Engineer: The target is a glycosyltransferase family 9 protein from the Bacteroidota/Chlorobiota group: MFEGTRHSLGTTLARWHFRKSRDEVISFTTAVSSAQKVLLVMPLHVDDLLPTLQVVQMLKAQFREENLSIVIGDHGLEIVRLLPRSHFLHLLNPQVSRFYLPRADFIKTLAQKRYDLAIDLNLDLVLPSGYICKASGARVRIGFVHRKADIFYNFQIKPDSTLGRKLIYDRLAQCLQKF

The starting design is a 76-residue minibinder: MSELITAPVNTPEARKLMKELREAEEKYGPDSPEAEKAYEKLMEYLFGDEAKELDLVIFAYNNPNEDLVVFLKKES

Structure prediction before any mutation:
């Protein structure tokens, strides 16, 4: 019953870890079209996986397999079957600490590539996902608006509260095609 | 038939509200009631009445010269 306390401590640790990190002044108008290596973080909640399919397939059509790394959690087996010829980075539950931060072995794997765009498809603020986006070194990090999301994302999306999950992701796909 | 609407929101008011948020976070802590109130003021400015007509609103705020890209009208 103290998940909120561990989450708050995890958030504080993340803020401390990135306390000296400062974003460059950049233009966001070509954030997607000019990207070369993209990190995509799939939702950890299983019910959100299939709704993302259209935006994931749009990104796969735009970026070669070796240039699109897809982070997927323990519940992603079925979506893996729908996305052949994809480069997956598996974030397994033991690789996430009690404070909801990724462990060093996952971060070491992540550091093998230089990402210039990270996209987090989690609709809620999910600490390991946000941390991964920031730790990737991507200059543009896309996520949804939440209090404290600015620790991780410099490109934030606020969907209309009446939209369902699939429509949010479909609109996001339309949006990303224009950047 | 959604249309992307882009607008820089590096207005004097947006810069003022962002500065107030950062100052409140520094002085009272990022989890303080003061920082929360400053955040709510900024969000109300950015996502006010015009944002209610949009499916998605986007902002980018690590660029002091270009802070917000507003996106997509509601579909009927």

Where does it sit?

Analyst: Its second strand pairs with the target's backbone from Gln156 to Asp160, near target Phe28, Phe155 and Arg171, while its helices meet the loop around target Arg147. All structures and outcomes here are computed, and none is measured.

Engineer: What does changing the binder's leucine 4 to isoleucine do?

Analyst: It ranks about the same, so Leu4 stays. Either side chain rests against target Lys178 from the first strand, suggesting some tolerance in shape.

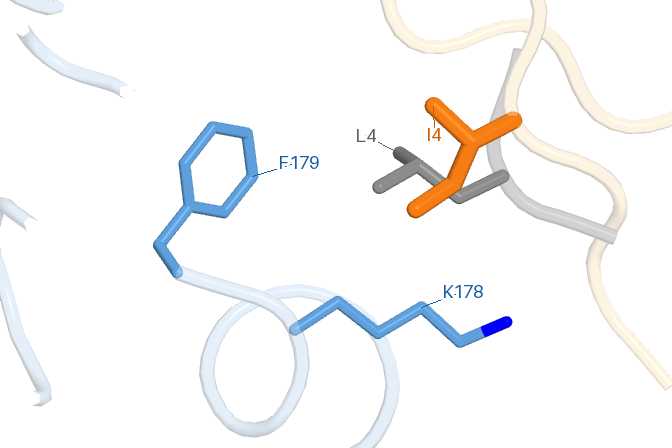
Leucine 4 to isoleucine near target Lys178 and Phe179, with old side chains gray, new ones orange and target residues blue. Each close-up shows one of several predicted models, with close polar atoms joined by dashes; the text goes by what most predictions agree on, which may be fewer bonds.

Engineer: And valine 70 to arginine?

Analyst: That is predicted to improve binding and becomes the best design so far. Val70, in the third strand, has no steady contact, whereas the longer arginine reaches target Phe28. The pose also shifts, gaining a hydrogen bond to target Lys178 and losing a salt bridge to Lys148, so reach may be only part of the explanation.

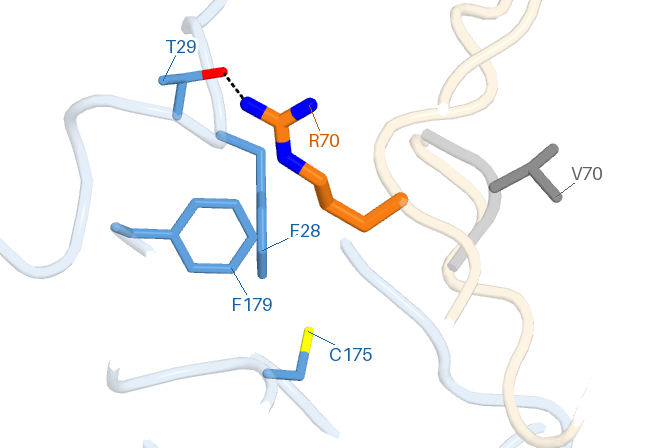
Valine 70 to arginine, with target Phe28, Cys175 and Phe179.

Engineer: What about lysine 37 to glutamate, isoleucine 58 to proline, phenylalanine 59 to glutamate and arginine 70 to valine together?

Analyst: The variant ranks far worse, has no reliable placement and is dropped. In the best design so far, Ile58 touches target Phe28 and Phe155, and Phe59 pairs with target Gln156. Proline could disrupt that strand, but no change is isolated.

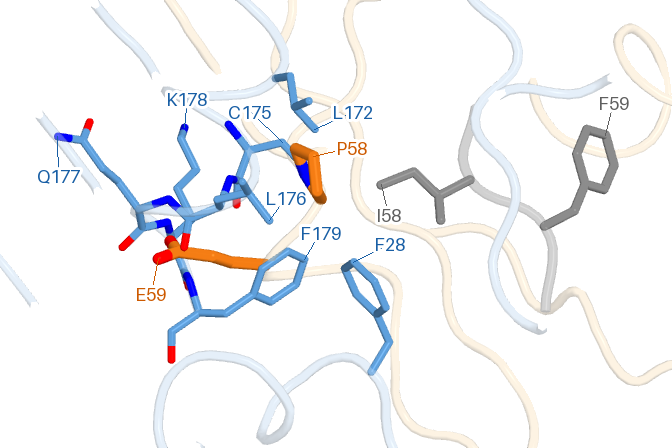
Isoleucine 58 to proline and phenylalanine 59 to glutamate, overlaid on the earlier pose near target Phe28 and Phe179.

Engineer: How does proline 64 to glutamate fare?

Analyst: Predicted binding is essentially unchanged, and Pro64 remains. Both residues lie against target Val25, so this loop contact apparently does not require proline's ring.

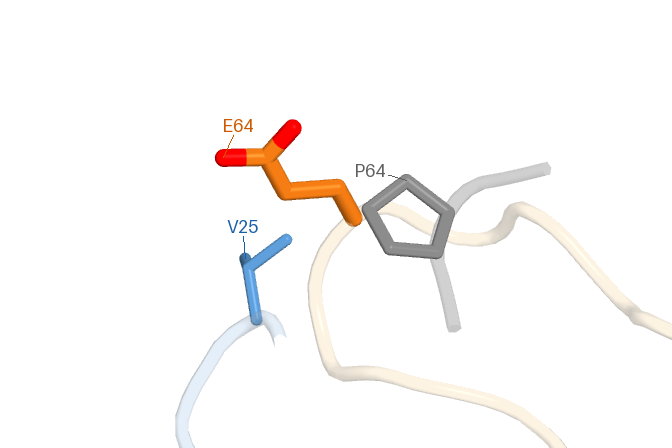
Proline 64 to glutamate beside target Val25.

Engineer: Phenylalanine 59 to valine?

Analyst: The modelled interaction gets weaker, so Phe59 stays. Valine keeps the backbone hydrogen bond to target Gln156 but loses the ring's packing against Val145 and Lys158. Strand pairing seems to benefit from a large side chain here.

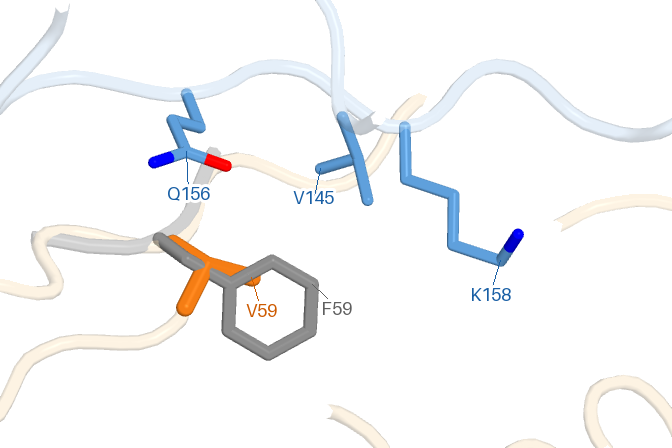
Phenylalanine 59 to valine, with target Val145, Gln156 and Lys158.

Engineer: Take glutamate 25 to aspartate, tyrosine 28 to aspartate, phenylalanine 59 to proline and alanine 60 to isoleucine.

Analyst: They score far below the best design so far and are discarded. No trustworthy pose emerges. Proline lacks the amide hydrogen used in strand pairing, which could undo position 59's bond to target Gln156, though the other changes may contribute.

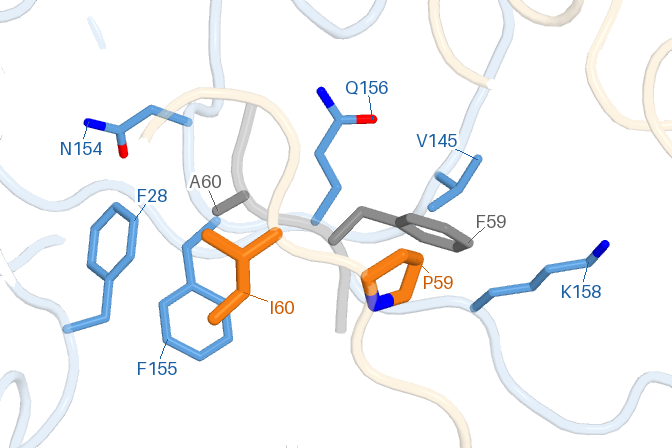
Phenylalanine 59 to proline and alanine 60 to isoleucine near target Phe155 and Gln156.

Engineer: Now take methionine 1 to phenylalanine, glutamate 25 to valine, glutamate 53 to asparagine and alanine 60 to leucine.

Analyst: These are expected to enhance affinity greatly, and all carry forward. Ala60 touches only target Phe155, while leucine spans Phe28 and Phe155. In the first helix, Glu25 only grazes the target, but valine settles against its Val145 and His146. Phe1 and Asn53 make no steady contact. Added hydrophobic packing is a plausible cause, though no single change can take the credit.

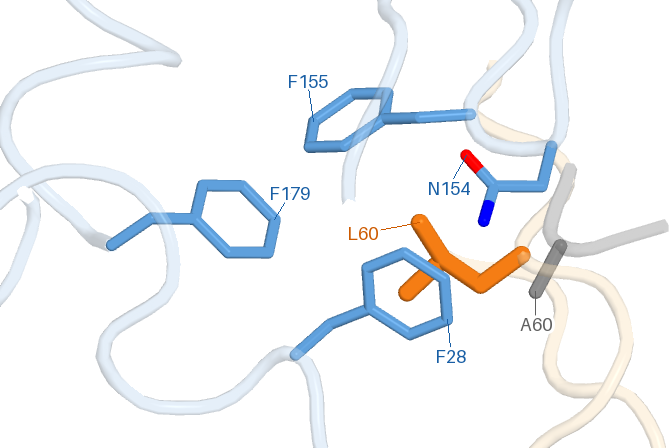
Alanine 60 to leucine among target Phe28, Phe155 and Phe179.

Engineer: What happens with aspartate 55 to glutamate?

Analyst: It is predicted to impair binding, so Asp55 is kept. Both acids, in the pairing strand, bond to target Asp160's backbone and form a salt bridge with Arg171, but glutamate loses contact with Leu163. Binder Asn62 also loses its backbone bond to target Ile26. Length appears to matter alongside charge.

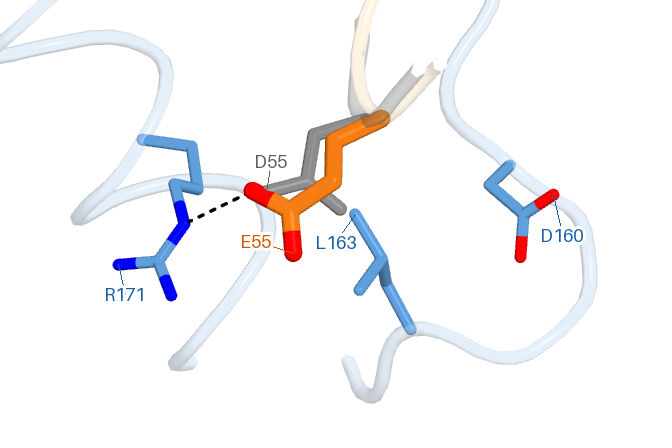
Aspartate 55 to glutamate, with target Asp160, Leu163 and Arg171.

Engineer: And asparagine 62 to glutamine?

Analyst: This ranks worse and is set aside. Asn62, in the loop after the pairing strand, touches target Asp23 and bonds to Ile26. Glutamine trades both for contact with Phe28, and binder Asn63 and Pro64 lose packing too. The shorter amide probably seats this loop better.

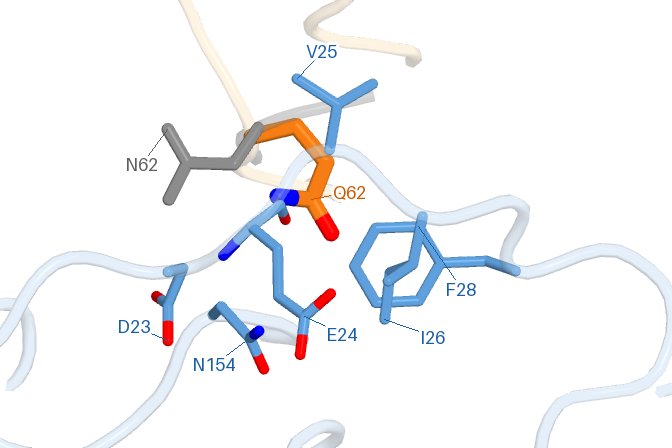
Asparagine 62 to glutamine near target Asp23, Ile26 and Phe28.

Engineer: How about arginine 22 to histidine, glutamate 26 to proline, leucine 60 to phenylalanine and glutamate 75 to phenylalanine?

Analyst: The modelled interaction becomes much weaker, and none is kept. The first helix loses two salt bridges, Arg22 to target Asp150 and Glu26 to target Lys148, and position 75 loses its hydrogen bond to target Gln174. Phe60 adds contact with target Phe179, but its own effect cannot be separated from those losses.

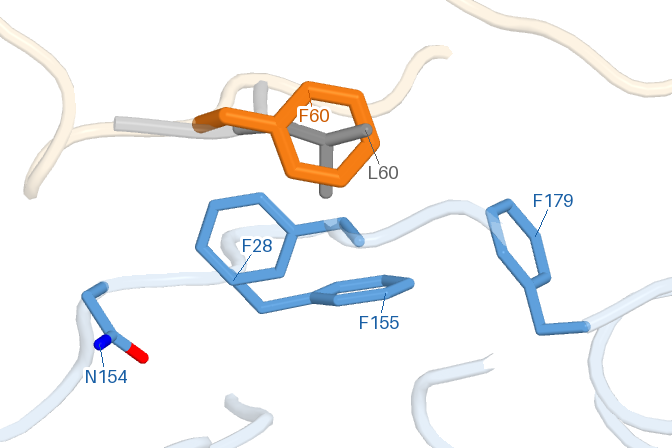
Leucine 60 to phenylalanine, with target Phe28, Phe155 and Phe179.

Engineer: Consider leucine 4 to tyrosine, arginine 22 to valine, glutamate 26 to proline and arginine 70 to isoleucine.

Analyst: That combination ranks far worse and goes no further. The same two salt bridges vanish, and neither Tyr4 nor Ile70 retains its predecessor's contact with target Phe179. Lost charge pairing, lost packing or proline straining the helix could each contribute.

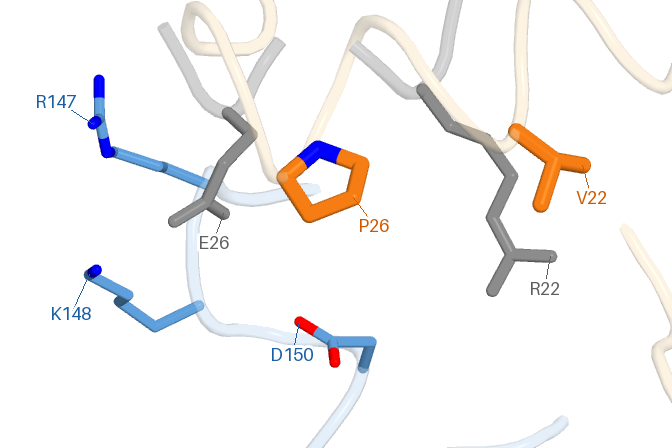
Glutamate 26 to proline and arginine 22 to valine near target Arg147, Lys148 and Asp150.

Engineer: What does leucine 56 to tyrosine do?

Analyst: It is expected to reduce affinity sharply, so Leu56 stays. Leucine sits among target Ile157, Pro159 and Arg171. Tyrosine keeps those contacts, reaches Leu172 and Cys175, and adds hydrogen bonds to the target's backbone. Those gains do not explain the result. Perhaps the ring crowds the pocket, since binder Asp55, Asn62 and Pro64 all lose contacts.

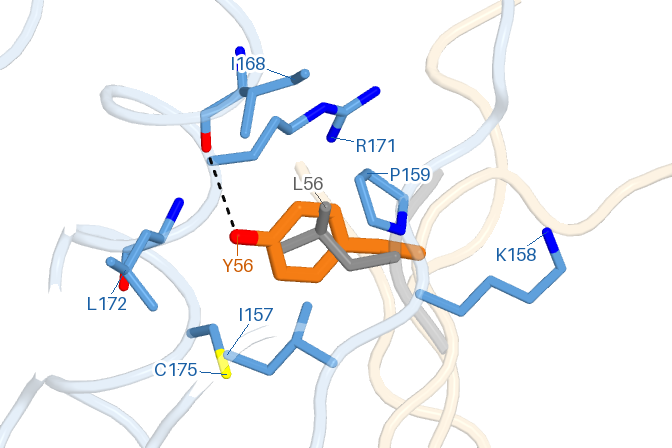
Leucine 56 to tyrosine among target Ile157, Pro159, Arg171 and Leu172.

Engineer: What of glutamate 26 to aspartate, proline 30 to leucine, tyrosine 39 to methionine and aspartate 55 to histidine?

Analyst: The variant scores far below the best design so far and is dropped. Its position on the target is uncertain. Histidine removes the negative charge facing target Arg171, while the other changes alter residues touching target Lys148, His146 and Lys158, so the cause is unresolved.

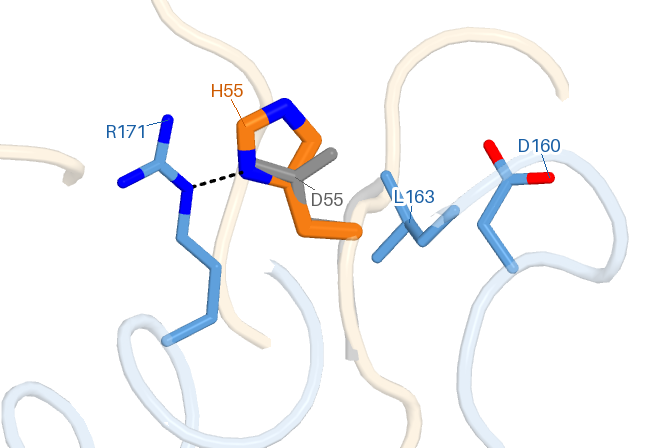
Aspartate 55 to histidine beside target Asp160, Leu163 and Arg171.

Engineer: Arginine 70 to methionine?

Analyst: The modelled interaction gets stronger, and this becomes the best design so far. Arg70 by now lies against target Phe179, as does methionine. A long, uncharged side chain plausibly suits that aromatic surface better. Binder Asn62 also rearranges, touching target Val25 and bonding to Ile26 through its side chain.

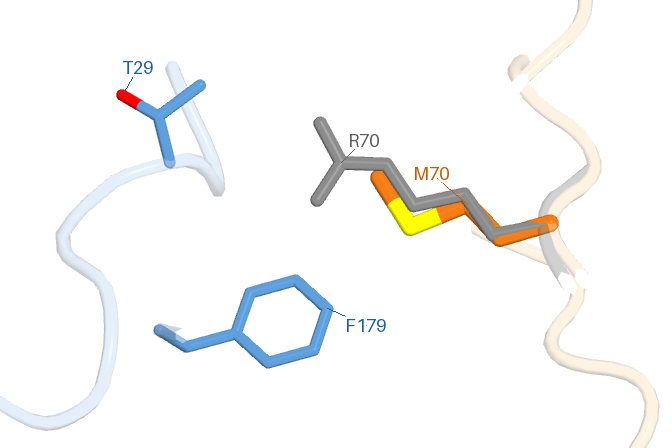
Arginine 70 to methionine near target Thr29 and Phe179.

Engineer: And arginine 22 to glutamate, lysine 27 to proline, phenylalanine 59 to glutamate and asparagine 63 to glutamine?

Analyst: They are predicted to impair binding severely and are not kept. No dependable pose is found. Glu22 could repel target Asp150, Pro27 could distort the first helix, and Glu59 removes the ring that lies on target Val145, but these effects are not separated.

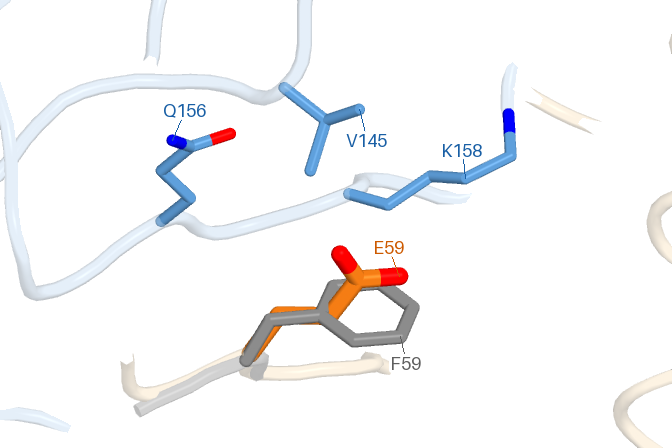
Phenylalanine 59 to glutamate, with target Val145, Gln156 and Lys158.

Engineer: Which design comes out best overall?

Analyst: The one carrying Phe1, Val25, Asn53, Leu60 and Met70, which ranks far better than the start and has a confidently predicted interface: FSELITAPVNTPEARKLMKELREAVEKYGPDSPEAEKAYEKLMEYLFGDEAKNLDLVIFLYNNPNEDLVMFLKKES

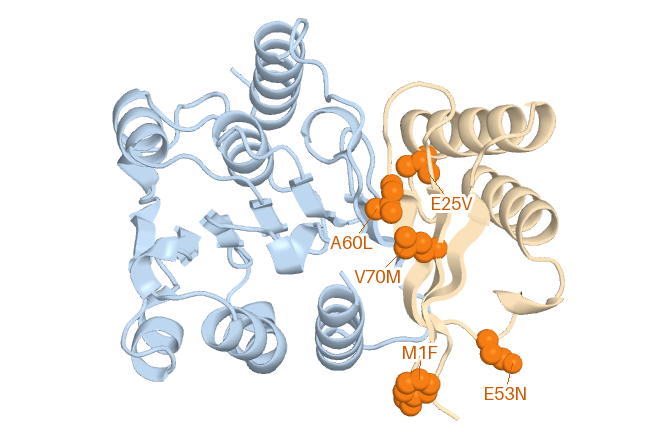
The final complex, with the target pale blue, the binder pale orange and side chains that differ from the start as orange spheres.

Engineer: So what does this target want?

Analyst: The predictions favor an intact strand at binder positions 55 to 61, paired with target Asn154 to Asp160. It should offer a short acid at 55 for target Arg171, leucine at 56 and a large hydrophobic side chain at 59. Asparagine suits 62, and long, uncharged methionine suits 70, against target Phe179. With less certainty, because they come from combined changes, the predictions favor Val25 and Leu60 for packing, and Arg22 and Glu26 opposite target Asp150 and Lys148. They argue against lengthening 55 or 62, putting tyrosine at 56, shrinking 59 and, more tentatively, placing proline in the pairing strand or first helix.